Client: This site on a Caudoviricetes protein containing a DnaA replication initiator C-terminal domain mixes aromatic rings with charged and polar side chains. How does a nanobody cover the greasy parts while satisfying the rest?

The target is: MNCQKLKNDFINMKDKTLKEVCDILRKYDMNWEISLSYFVAGLFGVDRADMLSKDRSKDIVYARWFYWYVLREVCKKDYETIAQEVSIDDAIFVTSSIYQGISNMQELISSNSFYRDKWMIVKSMVSLKKPA

The starting nanobody is: QVQLQESGGGLVQAGGSLRLSCAVSGSSIRLFFQDWYRQAPGKQRELVASLIGPDDPDYADSVKGRFTITRDNAKNTVYLQMNSLKPEDTAVYYCHAHLLDRGSPHKLLDYWGQGTQVTVSS

The predicted pose of the binder on its target:
Amino acid sequence: MNCQKLKNDFINMKDKTLKEVCDILRKYDMNWEISLSYFVAGLFGVDRADMLSKDRSKDIVYARWFYWYVLREVCKKDYETIAQEVSIDDAIFVTSSIYQGISNMQELISSNSFYRDKWMIVKSMVSLKKPA
Amino acid sequence: QVQLQESGGGLVQAGGSLRLSCAVSGSSIRLFFQDWYRQAPGKQRELVASLIGPDDPDYADSVKGRFTITRDNAKNTVYLQMNSLKPEDTAVYYCHAHLLDRGSPHKLLDYWGQGTQVTVSS
């Protein structure tokens, strides 16, 4: 773990674009992605393991789509990369499902204050987050 | 006004096939889920098939391999192809949709069809 390097990168975060912030966080992405999945699960009040599974309960599916949306928009991952990274064990997500879920979440964020407010929280946290 | 319309039910002999349709109509909607449920007399309504993405169907164990759910996104219509029908498949089949109605308050809405009867004779 490069904790000192991460702290140095975070000192200058306030002057960076979202893409630059995401690129820095990708550099340390094992811990970042794990933290992000816990954060999103917490925002939606769902079990993280369920969110990462093929569970089809509606609340779980919406949280999963939101997590994928964050991977796309904050970390700038393409749909195939997301499909590969979120497919764990026997829970396989194909690229078309990733695209559809992200598209659905974009619609929800654009039109529904519950999802829009959560997206604003994520953006604010990414912009202001510094190492502990 | 959002409406769900099921069609395609009827009487069929065991081993036969039916295709159910569920069309969602409305002038400003985004459809997230279309599912099929069924309810036999005296039983609780049960999920039969669920389609979340174009390549991600799921089925109750009792119908897996016999039923196929598909969607025509251009028409907001899902189909349930029911093959190798058995008398225990006899039930009222309900379409369910979870959607955003852009003309209503900003929240997700659940819609249920009126149901279509499927009767499988031995």

Consultant: We can judge that edit by edit. All structures here are computed models, and the outcomes are predictions drawn from them, not measurements. Numbering runs sequentially along each chain, with no antibody scheme. Every edit is to the binder and builds on the current lead, initially the starting design.

Client: If we introduce Leu100Val/Arg102Asn in the first round, should we expect improvement?

Consultant: No, expect a decline. In CDR3, Arg102 forms a salt bridge with target Glu107, while Leu100 only grazes target Glu107 and Ser111. The variant has no reliable placement. Losing the positive charge is a plausible cause, though the shorter valine may contribute.

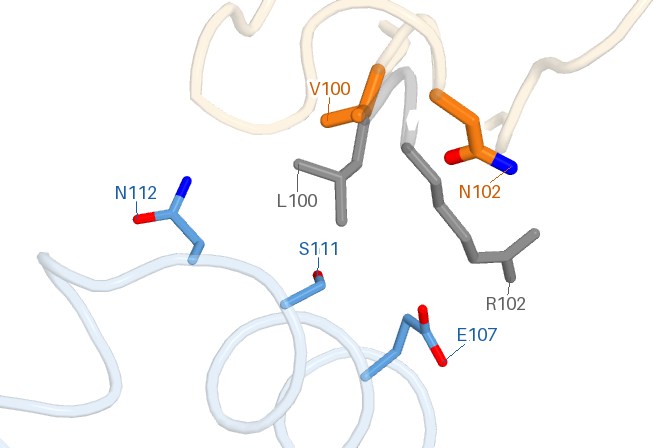
Leu100Val/Arg102Asn, with old side chains gray, new ones orange, and target Glu107, Ser111 and Asn112 blue. Only one of the repeated predictions is pictured each time, with dashes for its possible hydrogen bonds; a bond that most other predictions lack is treated as absent in the text.

Client: Would you keep Phe33Thr/Ile52Phe or drop it?

Consultant: Drop it; predicted binding suffers. Phe33 in CDR1 lies against target Lys58, Val61, Tyr62 and Trp65, and Ile52 in CDR2 against target Arg56, Val61 and Trp65. No convincing complex emerges, perhaps because shrinking one and enlarging the other spoils their shared fit.

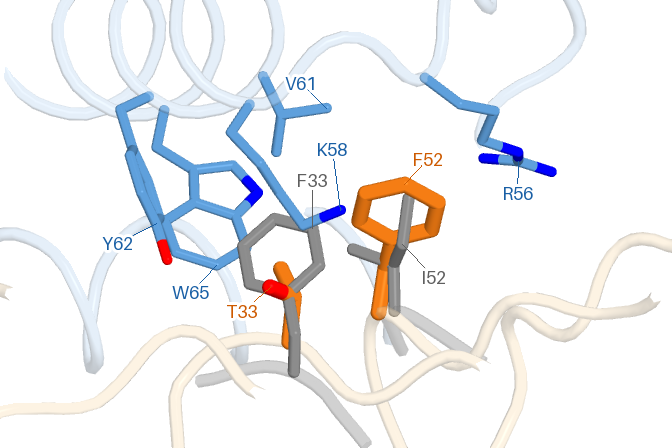
Phe33Thr/Ile52Phe beside target Arg56, Lys58, Val61, Tyr62 and Trp65.

Client: True or false: Leu108Val strengthens binding.

Consultant: False; modelled binding weakens. The binder's Leu108, in CDR3, rests on target Tyr62. Valine may be too short to reach that ring, although the variant's position is uncertain.

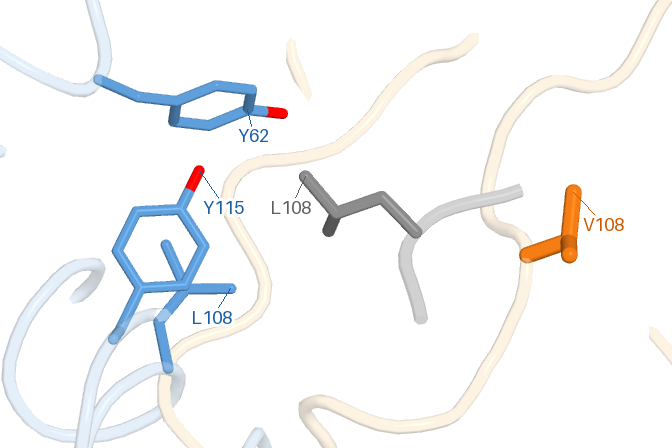
Leu108Val laid onto the earlier pose, with target Tyr62, Leu108 and Tyr115.

Client: Should we expect Pro54Glu/Asp58Ser to help?

Consultant: Yes, expect a large improvement, making this the current lead. In CDR2, Pro54 skims target Ser96 and Gln100, whereas Glu54 hydrogen-bonds to that glutamine through its backbone. Ser58 gives up the aspartate's salt bridge to target Arg56 but stays against it. Elsewhere, binder Ser50 gains a hydrogen bond to that arginine, binder Leu100 settles onto target Glu107, and binder Asp56 loses its bridge to target Lys54. Removing proline may let the loop seat better, but the two edits cannot be separated.

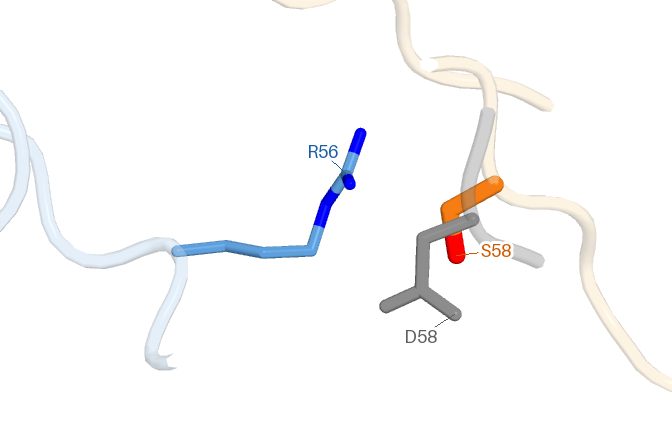
Asp58Ser beside target Arg56.

Client: Keep or drop Asp55Ser?

Consultant: Drop it; computed binding falls. Asp55 in CDR2 now hydrogen-bonds to target Ser96 and Gln100. Serine holds only the glutamine, and binder Phe33 loses contact with target Trp65. A branched carboxylate probably spans two partners better than a short hydroxyl can.

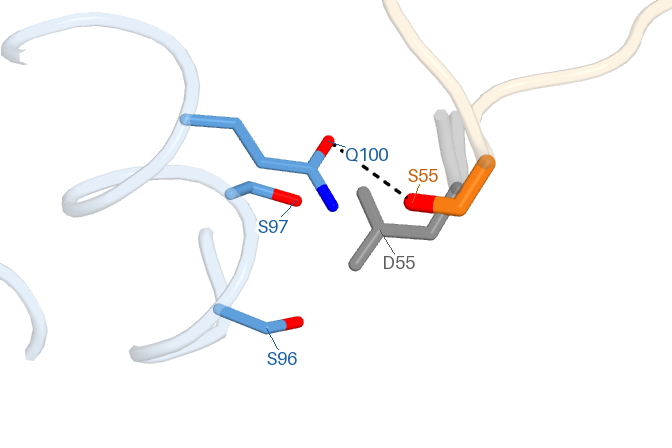
Asp55Ser with target Ser96, Ser97 and Gln100.

Client: True or false: Ser50Gly/Asp56Gly tightens binding.

Consultant: False; predicted binding is far weaker. Both CDR2 residues hold target Arg56, Ser50 by a hydrogen bond and Asp56 by a salt bridge and a backbone hydrogen bond. Glycines remove both side chains and may loosen the loop. The model finds no dependable arrangement.

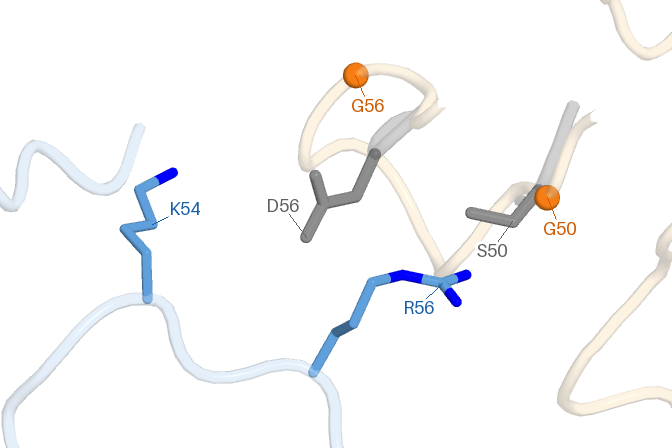
Ser50Gly/Asp56Gly near target Lys54 and Arg56.

Client: If we introduce His106Gly, should the binder improve?

Consultant: Yes, improvement is expected, and this becomes the current lead. His106 in CDR3 by now only brushes target Asn112. Glycine's backbone hydrogen-bonds to that residue and to the backbone of target Ser111. Shedding the ring presumably lets the main chain approach.

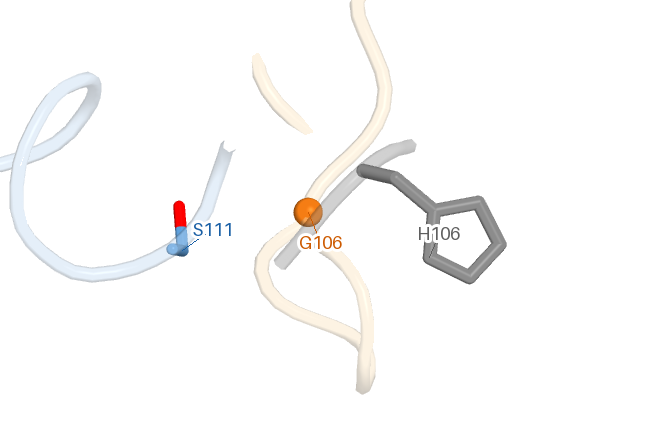
His106Gly by target Ser111, with the old binder laid onto the new pose.

Client: Would you keep Phe32Trp/Glu54Tyr/Leu108Asn?

Consultant: Drop it; modelled binding suffers badly, with no credible docking. Phe32 in CDR1 sits among target Tyr62, Trp65, Asn104 and Leu108, where tryptophan may be too bulky. Tyrosine replaces the glutamate lying on target Gln100, and polar asparagine replaces a leucine touching target Tyr62 and Leu108. Any of these could be responsible.

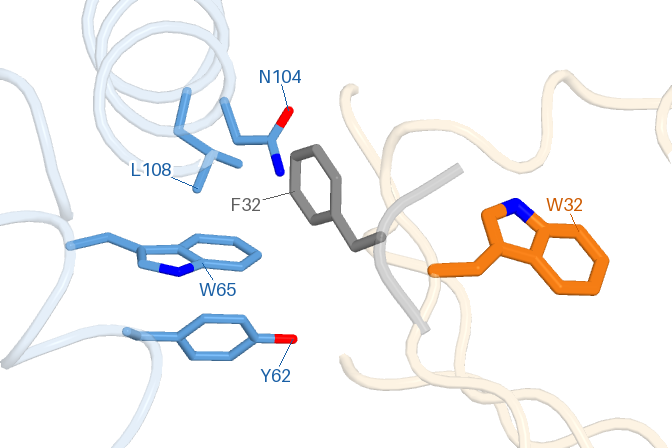
Phe32Trp among target Tyr62, Trp65, Asn104 and Leu108.

Client: True or false: Phe32Ile/Glu54Ser/Asp56Lys strengthens binding.

Consultant: False; expect much weaker binding. The new contacts cannot be trusted, but lysine puts a positive charge where aspartate pairs with target Arg56, so repulsion is plausible. The other edits may also disturb packing on the target's aromatic rings and Gln100.

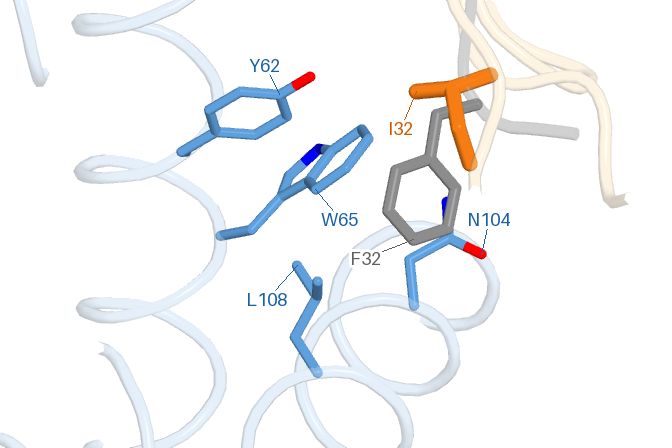
Phe32Ile with target Tyr62, Trp65, Asn104 and Leu108.

Client: Should we expect a gain from Phe32Met/Pro57Glu?

Consultant: No, expect a steep decline. Flexible methionine replaces the ring against target Tyr62 and Trp65, while CDR2 loses a proline that scarcely meets target Arg56. With the complex unresolved, the cause stays open.

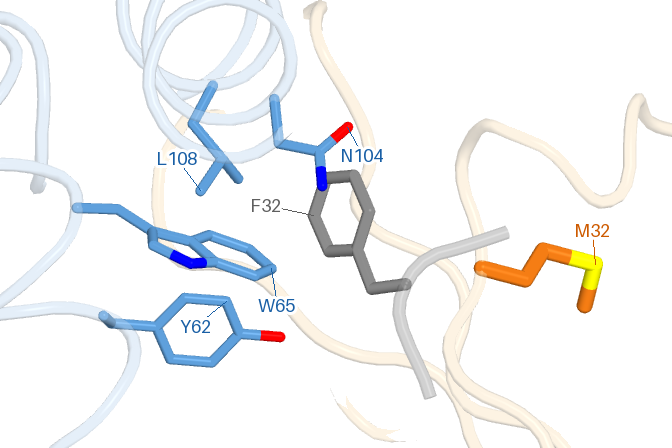
Phe32Met laid onto the earlier pose, with target Tyr62, Trp65, Asn104 and Leu108.

Client: Is His98Asn one to keep or drop?

Consultant: Drop it; predicted binding falls sharply. His98 in CDR3 leans on target Lys58 and hydrogen-bonds to target Tyr62. Asparagine retains both, so local contacts don't explain the result. Further off, binder Arg30 loses packing against target Ser103 and Asn104, and binder Ser50 its bond to target Arg56, suggesting that the shorter side chain shifts the binder.

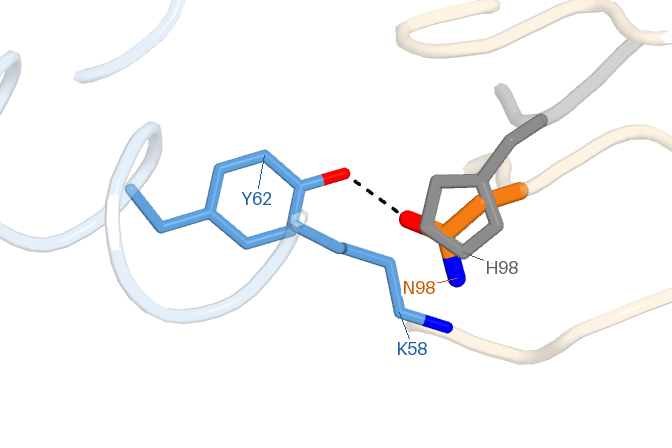
His98Asn beside target Lys58 and Tyr62.

Client: True or false: Phe33Leu/Ile52Ala/Gly106Ser improves binding.

Consultant: False; computed binding is far weaker, and no clear binding mode remains. The first two edits shrink the side chains covering target Val61 and Trp65, probably leaving gaps. Serine might also hinder the backbone's approach to target Ser111 and Asn112.

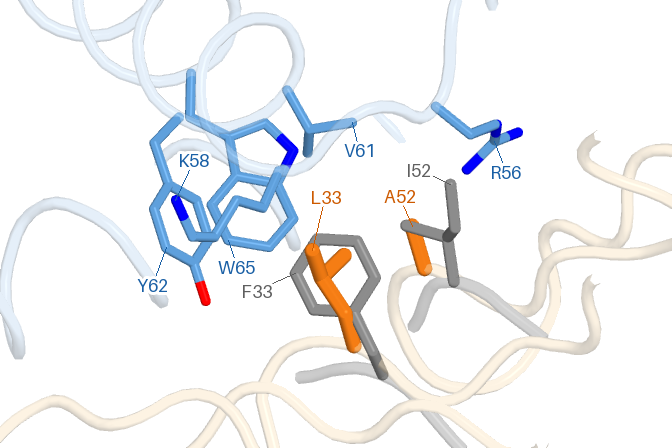
Phe33Leu/Ile52Ala with target Arg56, Lys58, Val61, Tyr62 and Trp65.

Client: If this round introduces Phe32Leu/Asp35Glu/His98Gln, should we expect improvement?

Consultant: Yes, a gain is predicted, and all three join the current lead. Asp35 in CDR1 has no steady partner at this stage, whereas the longer glutamate forms a salt bridge with target Lys58. Leu32 keeps target Tyr62, Trp65 and Asn104 but loses target Leu108. Gln98 preserves histidine's contacts and adds packing on target Tyr62, perhaps with reach that asparagine lacks. The credit belongs to the set.

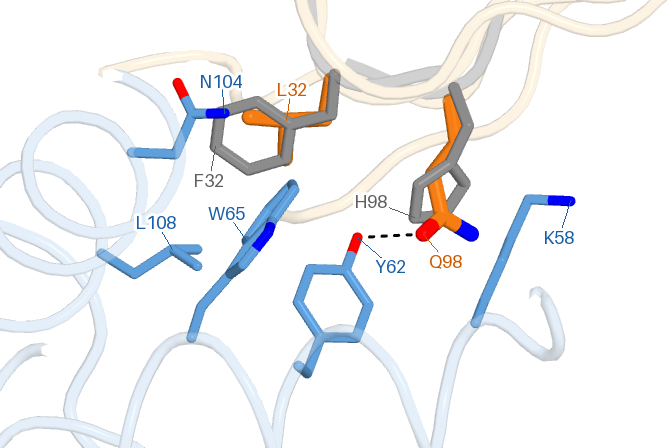
Phe32Leu/His98Gln with target Lys58, Tyr62, Trp65, Asn104 and Leu108.

Client: Would you keep Glu35Asp/Gly103Lys?

Consultant: Drop it; expected binding declines. Aspartate hardly reaches target Lys58, and the salt bridge goes. In CDR3, Gly103 grazes target Ser111, while lysine finds no lasting partner. Binder Leu32 also loses target Trp65, and binder Leu108 loses target Tyr115. This fits a need for length at position 35, though the lysine may share the blame.

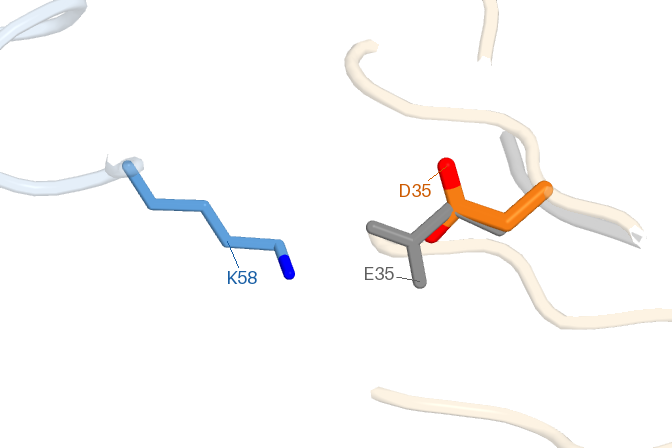
Glu35Asp beside target Lys58.

Client: True or false: Lys107Gln strengthens binding.

Consultant: False; predicted binding is essentially unchanged, so the current lead stays. Either residue at this CDR3 position merely brushes target Asn112, so the charge seems to matter little.

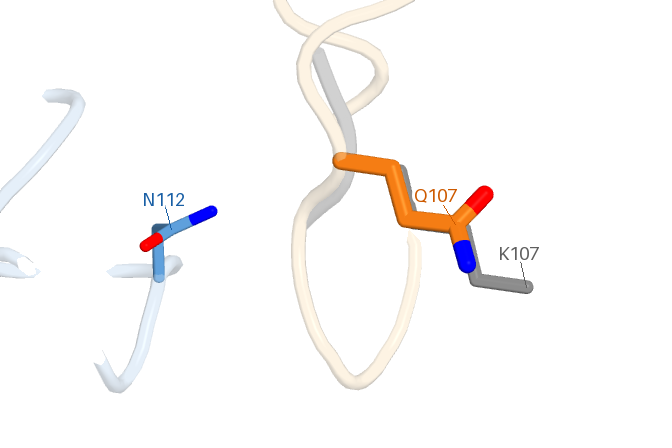
Lys107Gln near target Asn112.

Client: Should Leu108Met improve the binder?

Consultant: No, expect a large decline. The binder's leucine now nestles against target Tyr62, Leu108 and Tyr115, and methionine retains only Tyr62. Since valine also fares worse, the spot seems to suit leucine's particular length and branching.

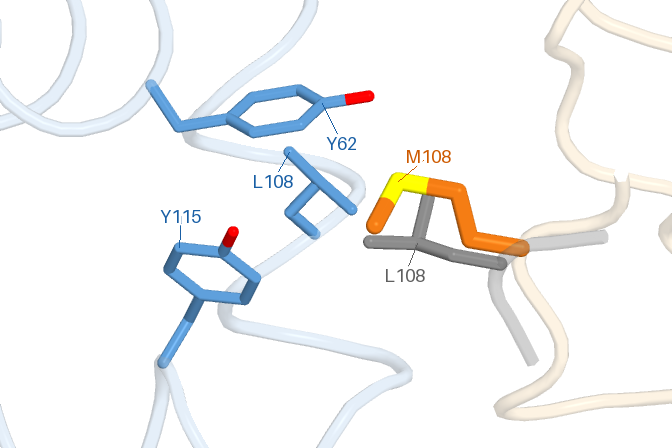
Leu108Met with target Tyr62, Leu108 and Tyr115.

Client: Keep or drop Pro57Ala?

Consultant: Either way; modelled binding hardly shifts, and the current lead keeps proline. Both residues make only glancing contact with target Arg56, and CDR2 apparently doesn't need the rigid ring here.

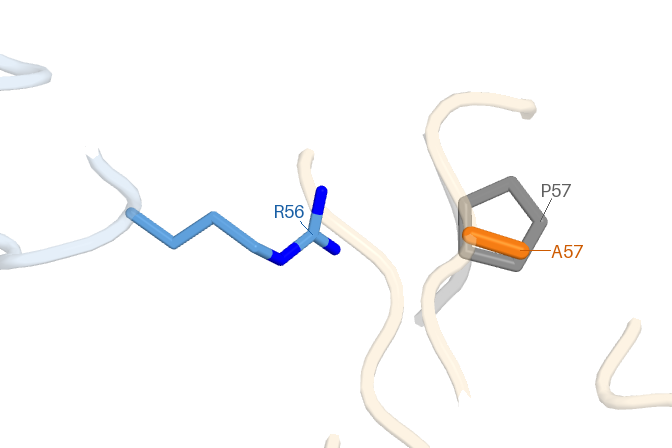
Pro57Ala beside target Arg56.

Client: Which design is best overall?

Consultant: The one carrying Phe32Leu/Asp35Glu/Pro54Glu/Asp58Ser/His98Gln/His106Gly. It is predicted to bind far better than the start, with a confidently modelled interface.

Its sequence is: QVQLQESGGGLVQAGGSLRLSCAVSGSSIRLLFQEWYRQAPGKQRELVASLIGEDDPSYADSVKGRFTITRDNAKNTVYLQMNSLKPEDTAVYYCHAQLLDRGSPGKLLDYWGQGTQVTVSS

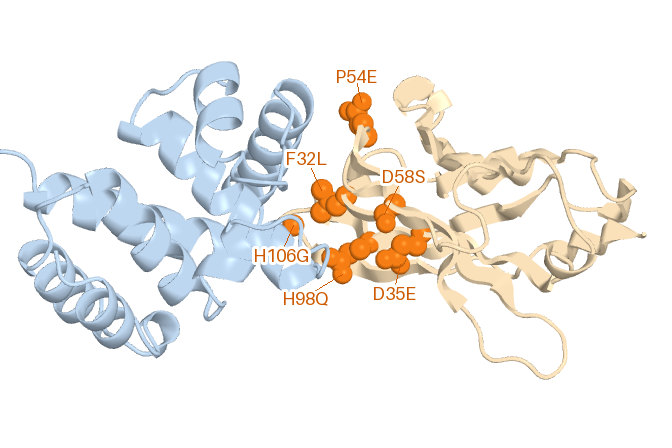
The final complex, with the target pale blue, the binder pale orange and side chains differing from the start as orange spheres.

Client: So what does this target want from a binder?

Consultant: The predictions favor closely fitted hydrophobic side chains, with binder Leu32, Phe33, Ile52 and Leu108 covering target Val61, Tyr62, Trp65 and Tyr115. They also favor complementary charges: binder Glu35 for target Lys58, binder Asp56 for target Arg56, and binder Arg30 and Arg102 for target Glu107. Hydrogen bonds come from binder Ser50, Asp55 and Gln98, and from the backbone of Gly106, while Glu54 and Ser58 are favored as a pair.

They argue against shrinking binder Phe33 while resizing Ile52, or stripping the partners of target Arg56 and Glu107, although that evidence comes from combined edits. Single edits warn against serine at binder position 55, asparagine at 98, and valine or methionine at 108, where being greasy appears insufficient without the matching shape.